# Nanobody design against a PepSY domain-containing protein

The target is a PepSY domain-containing protein from an unclassified Rhizobium, possibly a single domain of it.

Target sequence: MRILFTAAFASLAFSAWASPFCTKEPESVWLSDAVVRERAVATGNSVEVFKKTKGNCYEVYGRNAKGKRVEIYYHPVTGEIVEEH

Starting nanobody, numbered sequentially along the chain: QVQLQESGGGLVQAGGSLRLSCAASGSTSNFDLMGWYRQAPGKQRELVAAIHLNGRIYYANSVKGRFTISRDNAANTVYLQMNSLKPEDTAVYYCNVRQVLLAGPVPLYWGQGTQVTVSS

Backbone model:
Amino acid sequence: MRILFTAAFASLAFSAWASPFCTKEPESVWLSDAVVRERAVATGNSVEVFKKTKGNCYEVYGRNAKGKRVEIYYHPVTGEIVEEH
Amino acid sequence: QVQLQESGGGLVQAGGSLRLSCAASGSTSNFDLMGWYRQAPGKQRELVAAIHLNGRIYYANSVKGRFTISRDNAANTVYLQMNSLKPEDTAVYYCNVRQVLLAGPVPLYWGQGTQVTVSS
């Protein structure tokens, strides 16, 4: 009776909540801070923290219309949401 | 809908000059950013130059002092004057424009590309 133990390595992808990568384009061609803040607000979010990330994204921490905390990463050239929590 | 028409590419000997043009049609709105990218065979596409509506300009280090970007807002047209051309400038050059509306998407528009070939 041969018992084969296949250890499935579940690679726990430790996607530490390190910033996603957004762009290699220089900041000179990014949308302005104001444009991205305005879009976050227009979609119903308050903006408590707004910053540039090491992965060259804009990051918004705030609250949605239901009052729940949100963390949103915007592509700085296109303004598209890249990741949202 | 915005359409881009590139012109001015071609074959030129090293040390020569070309002037690229990209005219946008289908919109009366000024673009907040107009620019040029290039892609040589086997290389990644790279930003060459960009010009903002407010007049701020970017150049890649490889083209500074040789290339000049300008725009004519009344014609919705961006130009790239390319002087002192080198064989390494050989690439397909793509026009790119960005339109920022008050709300909704931030559309990016790309031209079909124009070939620039610099022979030695």

All structures and outcomes here were computed, and none was measured.

## 1. Gly104Ala

Gly104Ala, in the binder's CDR3, left predicted binding about the same, so the starting design remained the reference. Both glycine and alanine hydrogen-bonded to target Arg39 through the backbone, an interaction that needs no side chain. Binder Leu102 gained contact with target Glu38, without evident benefit.

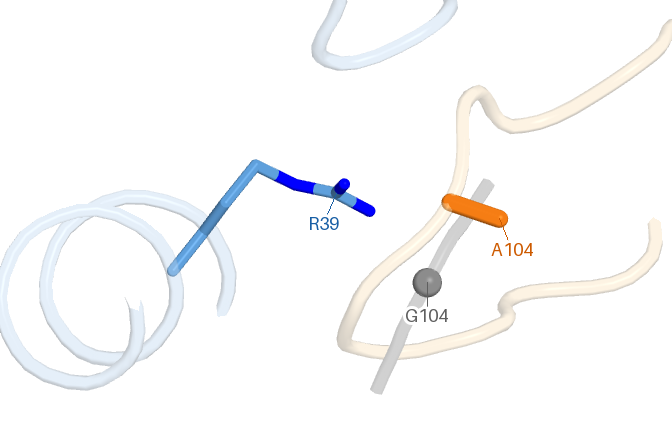
Gly104Ala beside target Arg39, with the old side chain in gray, the new one in orange and target residues in blue. Only one of the repeated predictions is pictured each time, with dashes for its possible hydrogen bonds; some don't hold up in repeat predictions, and the text doesn't count them.

## 2. Tyr58Asn

Tyr58Asn, in CDR2, was disfavored by the calculation and discarded. The tyrosine had rested against target Pro26 and Ser28, whereas the mutant could not be placed reliably on the target. Asparagine may have been too short to cover that surface.

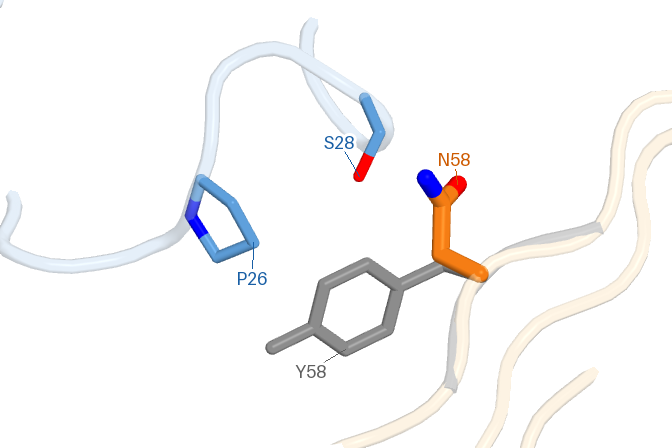
Tyr58Asn, overlaid on the reference pose, with target Pro26 and Ser28.

## 3. Ala103Gly

With Ala103Gly in CDR3, the modelled interface improved, and this candidate became the reference. Alanine had only grazed target Arg39, and glycine made no consistent contact with the target. The contacts therefore did not explain the gain.

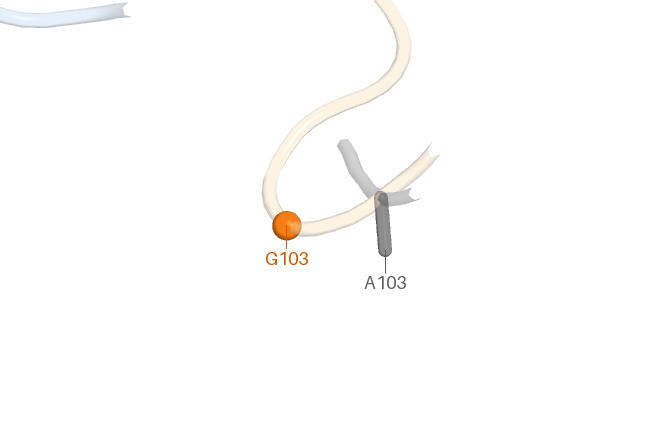
Ala103Gly, with no target residue near enough to be drawn.

## 4. Leu102Ser + Gly104Met

Leu102Ser + Gly104Met came out behind in the prediction, and both CDR3 mutations were dropped. Serine turned a marginal contact with target Glu38 into a hydrogen bond, and binder Arg56 gained one to the backbone of target Ser28. Position 104, however, lost its backbone bond to target Arg39, and methionine found no lasting partner. That loss may have outweighed the gains, although the two mutations were not separated.

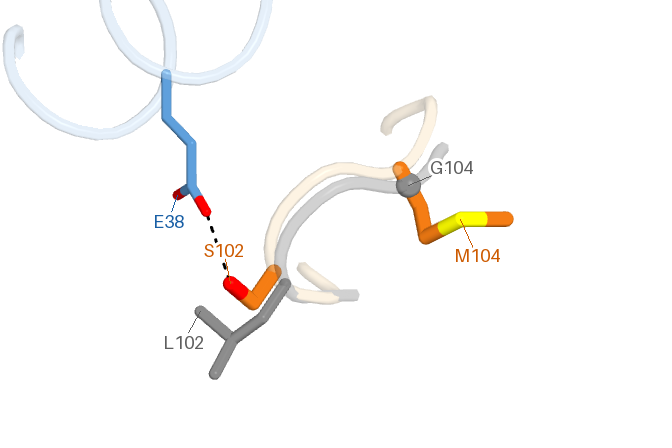
Leu102Ser + Gly104Met near target Glu38.

## 5. Ile57Thr + Leu102Pro

Predicted binding was stronger with Ile57Thr + Leu102Pro, and both were carried into the new reference. Position 57, in CDR2, made no regular target contact before or after, and proline at 102 brushed target Glu38 much as leucine had. Elsewhere, binder Arg56 gained a hydrogen bond to the backbone of target Ser28, while binder Gln44 lost its bond to target Lys24. The benefit was probably indirect, perhaps through loop conformation, and could not be assigned to either mutation.

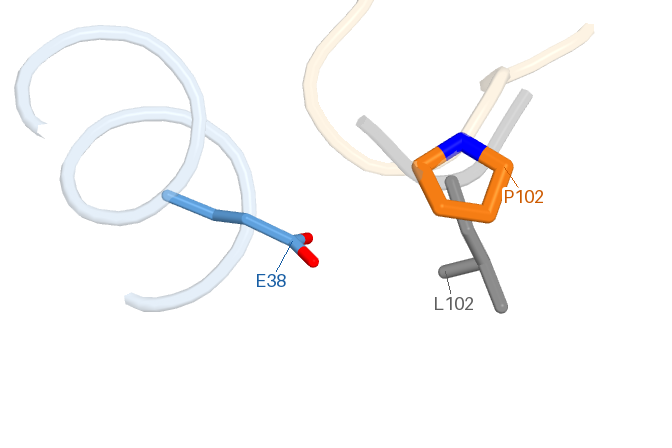
Leu102Pro next to target Glu38.

## 6. Leu33Met

The modelled interface deteriorated with Leu33Met in CDR1, and leucine was retained. It had made a nonpolar contact with Val29, in a helical part of the target, which methionine did not maintain. Both side chains are hydrophobic, so the result suggested that leucine's branched shape suited this spot better than a longer, more flexible chain.

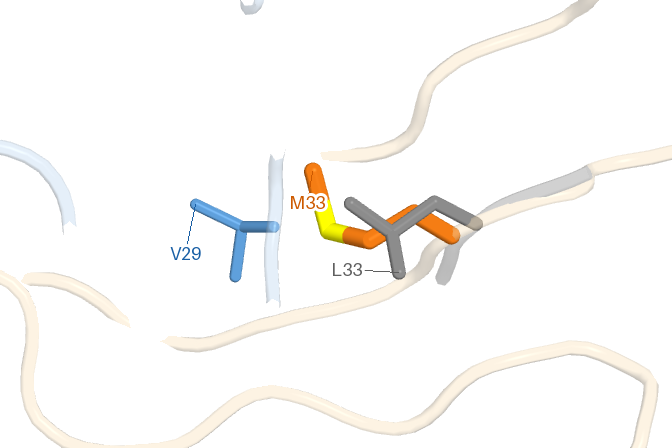
Leu33Met alongside target Val29.

## 7. Leu33Asp + Tyr58Gln

Leu33Asp + Tyr58Gln fell far behind in the prediction and was rejected. In the reference, Leu33 lay against target Val29 and Tyr58 against target Pro26; the candidate had no dependable binding pose. A charged carboxylate is a poor partner for a valine side chain, which made Asp33 a plausible cause, but this pair alone could not establish that.

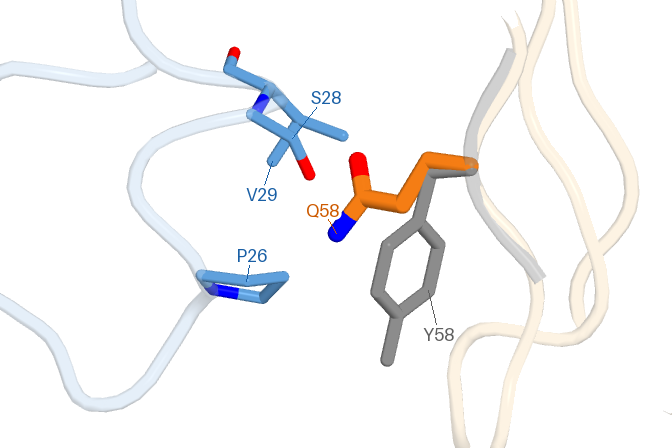
Tyr58Gln, superimposed on the reference pose, with target Pro26, Ser28 and Val29.

## 8. His52Asn + Arg56Asn

His52Asn + Arg56Asn was expected to reduce affinity and was not kept. Both original CDR2 residues hydrogen-bonded to the backbone of target Ser28, and neither asparagine stayed in contact with the target. Asparagine can donate hydrogen bonds, but it probably lacked the reach or geometry needed here. The bond from binder Gln44 to target Lys24 returned without making up the difference.

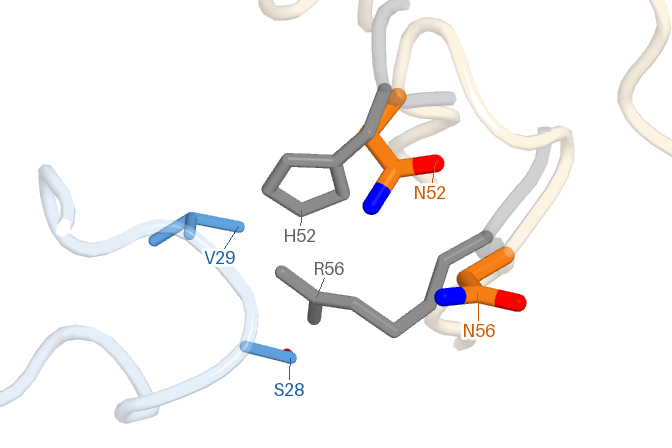
His52Asn + Arg56Asn near target Ser28 and Val29.

## 9. Arg56Gln + Arg98Ile

The calculation strongly disfavored Arg56Gln + Arg98Ile, so both arginines stayed. Arg56 had bonded to the backbone of target Ser28. Arg98, in CDR3, had bonded to the backbones of target Val29 and Val77 while lying against target Leu31. No trustworthy pose emerged for the mutant. Isoleucine has no side-chain donors to replace the guanidinium group, a likely source of trouble, though its effect was not isolated.

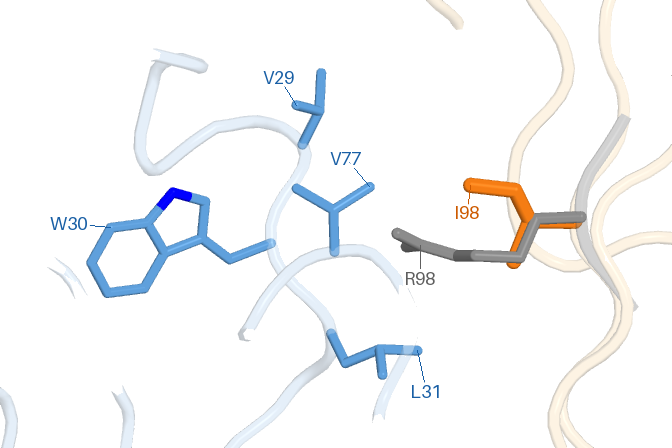
Arg98Ile, laid onto the reference pose, with target Val29, Trp30, Leu31 and Val77.

## 10. Leu33Gln

Predicted binding was much weaker with Leu33Gln, and the reference stood. Glutamine exchanged the nonpolar contact with target Val29 for a hydrogen bond to the backbone of target Ser28, and the nanobody shifted. Binder Asp32 gained bonds to target Ser32, and binder His52 to the backbone of target Trp30.

The framework paid for this move: binder Tyr37 lost its bond to target Glu25, and binder Leu47 left target Pro26 and Val29. New hydrogen bonds apparently could not compensate for the disrupted fit.

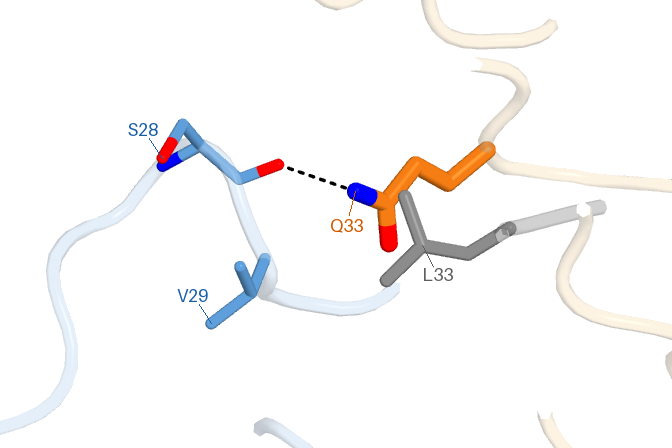
Leu33Gln with target Ser28 and Val29.

## 11. Leu33Ile

Leu33Ile made the modelled interface deteriorate sharply and was set aside. Where leucine had sat against target Val29, its isomer left the binding pose uncertain. Isoleucine branches closer to the backbone, which may have crowded the site or put its methyl groups in the wrong place. Together with the methionine and glutamine results, this pointed to a need for leucine's shape as well as its hydrophobicity.

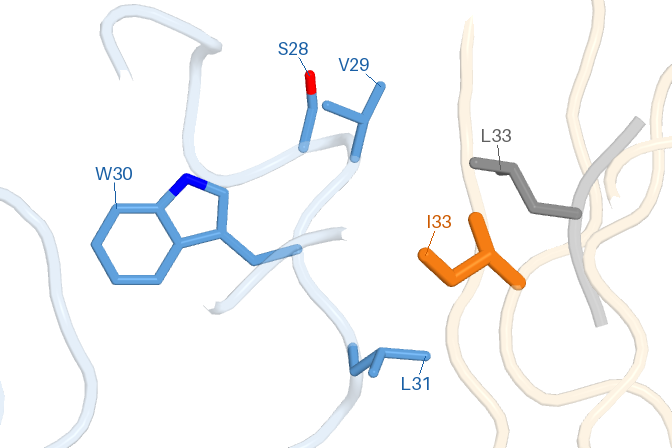
Leu33Ile with target Ser28, Val29, Trp30 and Leu31.

## 12. Pro105Ile

Pro105Ile, in CDR3, came out far ahead in the prediction and became the reference. Like proline, isoleucine only skimmed target Arg39, and the contacts changed elsewhere. Binder Gly103 gained a backbone hydrogen bond to target Arg39, binder Tyr58 gained contact with target Val29, and binder Leu47 lost contact with target Pro26. Removing proline's ring constraint may have let the loop settle better against the target helix.

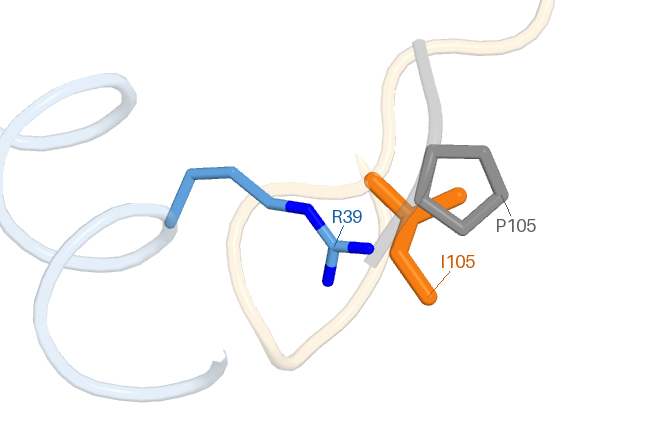
Pro105Ile beside target Arg39.

## 13. Asp32Leu + Pro102His

Asp32Leu + Pro102His was expected to reduce affinity greatly and was discarded. Asp32, in CDR1, had only lightly touched target Leu31, as had Pro102 with target Glu38, yet the candidate could not be positioned with confidence. Such faint contacts did not account for so large an effect. Either mutation might have altered the shape of its loop.

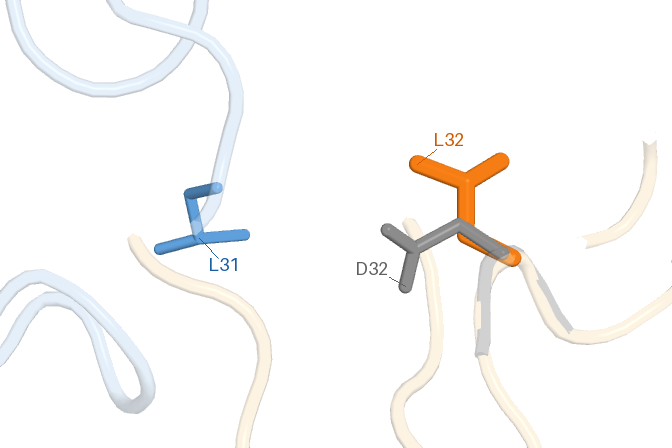
Asp32Leu, overlaid on the reference pose, with target Leu31.

## 14. Tyr58Gln

Tyr58Gln on its own came out level in the prediction, so the reference kept tyrosine. Glutamine preserved the contacts with target Pro26 and Val29 and added a hydrogen bond to target Ser28, while binder Leu47 regained contact with target Pro26.

An aromatic ring thus seemed dispensable here, provided the side chain was long enough. The result also cast suspicion on Leu33Asp in candidate 7, although the reference had changed in between.

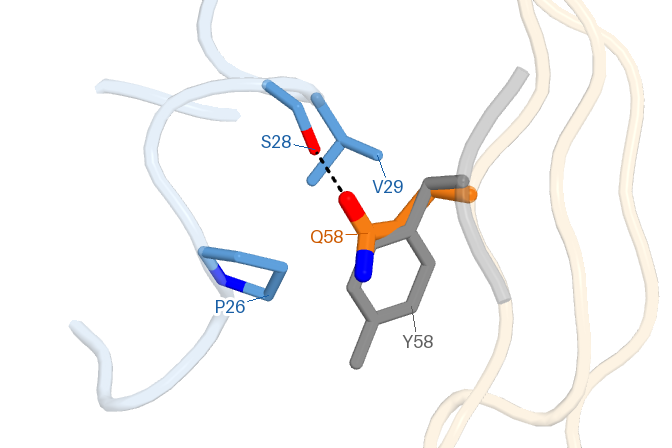
Tyr58Gln with target Pro26, Ser28 and Val29.

## 15. Asp32Ser + Leu108Phe

Predicted binding weakened with Asp32Ser + Leu108Phe, and neither mutation was adopted. Serine lost aspartate's faint contact with target Leu31, while phenylalanine, in CDR3, lay against target Thr78 as leucine had. Binder Leu47 regained target Pro26, but binder Tyr58 lost target Val29. The larger ring found no additional partner, though the setback could have come from either mutation.

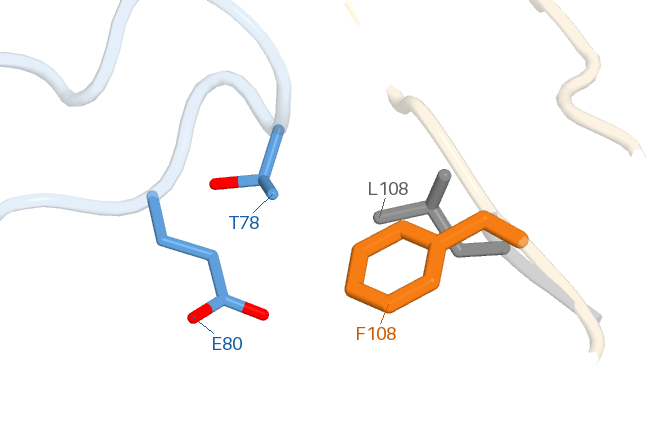
Leu108Phe near target Thr78 and Glu80.

## 16. Gly103Lys

Gly103Lys made no clear difference to the modelled interface, and glycine was retained. In the reference, Gly103 hydrogen-bonded through its backbone to target Glu38 and Arg39. Lysine kept those bonds and added contact with target Ala42. By this stage the position seemed to contribute mainly through its backbone and to have room for a long side chain.

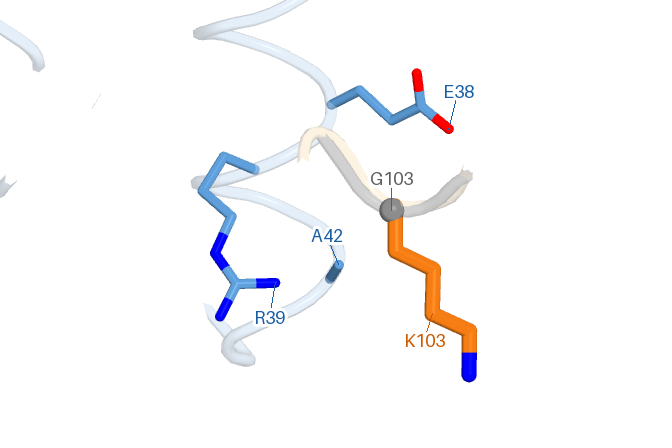
Gly103Lys with target Glu38, Arg39 and Ala42.

## 17. Tyr58Trp + Gly104Asn

Tyr58Trp + Gly104Asn was heavily disfavored by the calculation and rejected. Tryptophan held on to target Pro26 but lost target Val29. Asparagine settled against target Val35, whereas glycine had only grazed target Val35, Glu38 and Arg39. The pose shifted, and binder Gly103 lost its backbone bonds to target Glu38 and Arg39. Added bulk at either position could have displaced the nanobody.

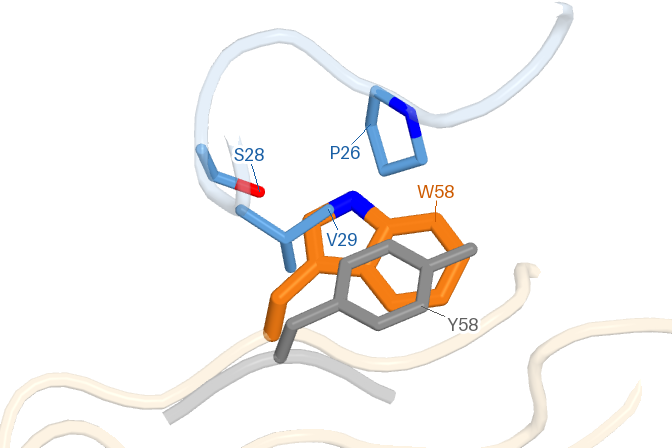
Tyr58Trp with target Pro26, Ser28 and Val29.

## The final design and what the target wants

The best design was candidate 12, carrying Ile57Thr + Leu102Pro + Ala103Gly + Pro105Ile. It came out far ahead of the start in the prediction, with a confidently modelled interface.

Final sequence: QVQLQESGGGLVQAGGSLRLSCAASGSTSNFDLMGWYRQAPGKQRELVAAIHLNGRTYYANSVKGRFTISRDNAANTVYLQMNSLKPEDTAVYYCNVRQVLPGGIVPLYWGQGTQVTVSS

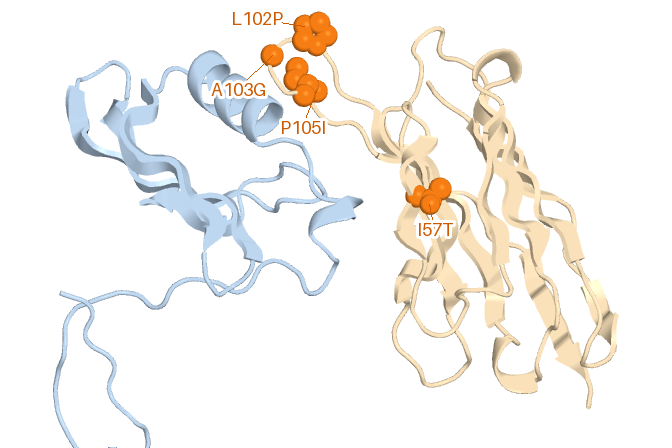
The final complex, with the target in pale blue, the binder in pale orange and side chains that differ from the start as orange spheres.

The predictions favored nonpolar cover for target Val29, supplied by binder Leu33, Leu47 and Tyr58. Position 33 preferred leucine over every replacement tried, including hydrophobic ones. Position 58, which also covered target Pro26, accepted tyrosine or glutamine but fared poorly with the shorter asparagine.

They also favored keeping donors that could reach the target's backbone: binder His52 and Arg56 for target Ser28, and binder Arg98 for target Val29 and Val77. These residues were replaced only in pairs, so their individual importance remained uncertain.

In CDR3, the calculation preferred isoleucine over proline at 105 and a loop whose backbone at 103 bonded to target Glu38 and Arg39. Binder Val100 met target Val35, Val106 met target Leu31 and Thr78, and Leu108 met target Thr78, while framework Tyr37 bonded to target Glu25. None of these last four binder residues was tested alone.

The predictions argued against replacing Leu33 or stripping out the donors to the target's backbone. They also suggested caution with changing binder Asp32 or going beyond alanine at 104, both of which fared badly in paired mutations. An added hydrogen bond did not guarantee stronger predicted binding, and the gains all came from mutations whose side chains made little or no contact with the target.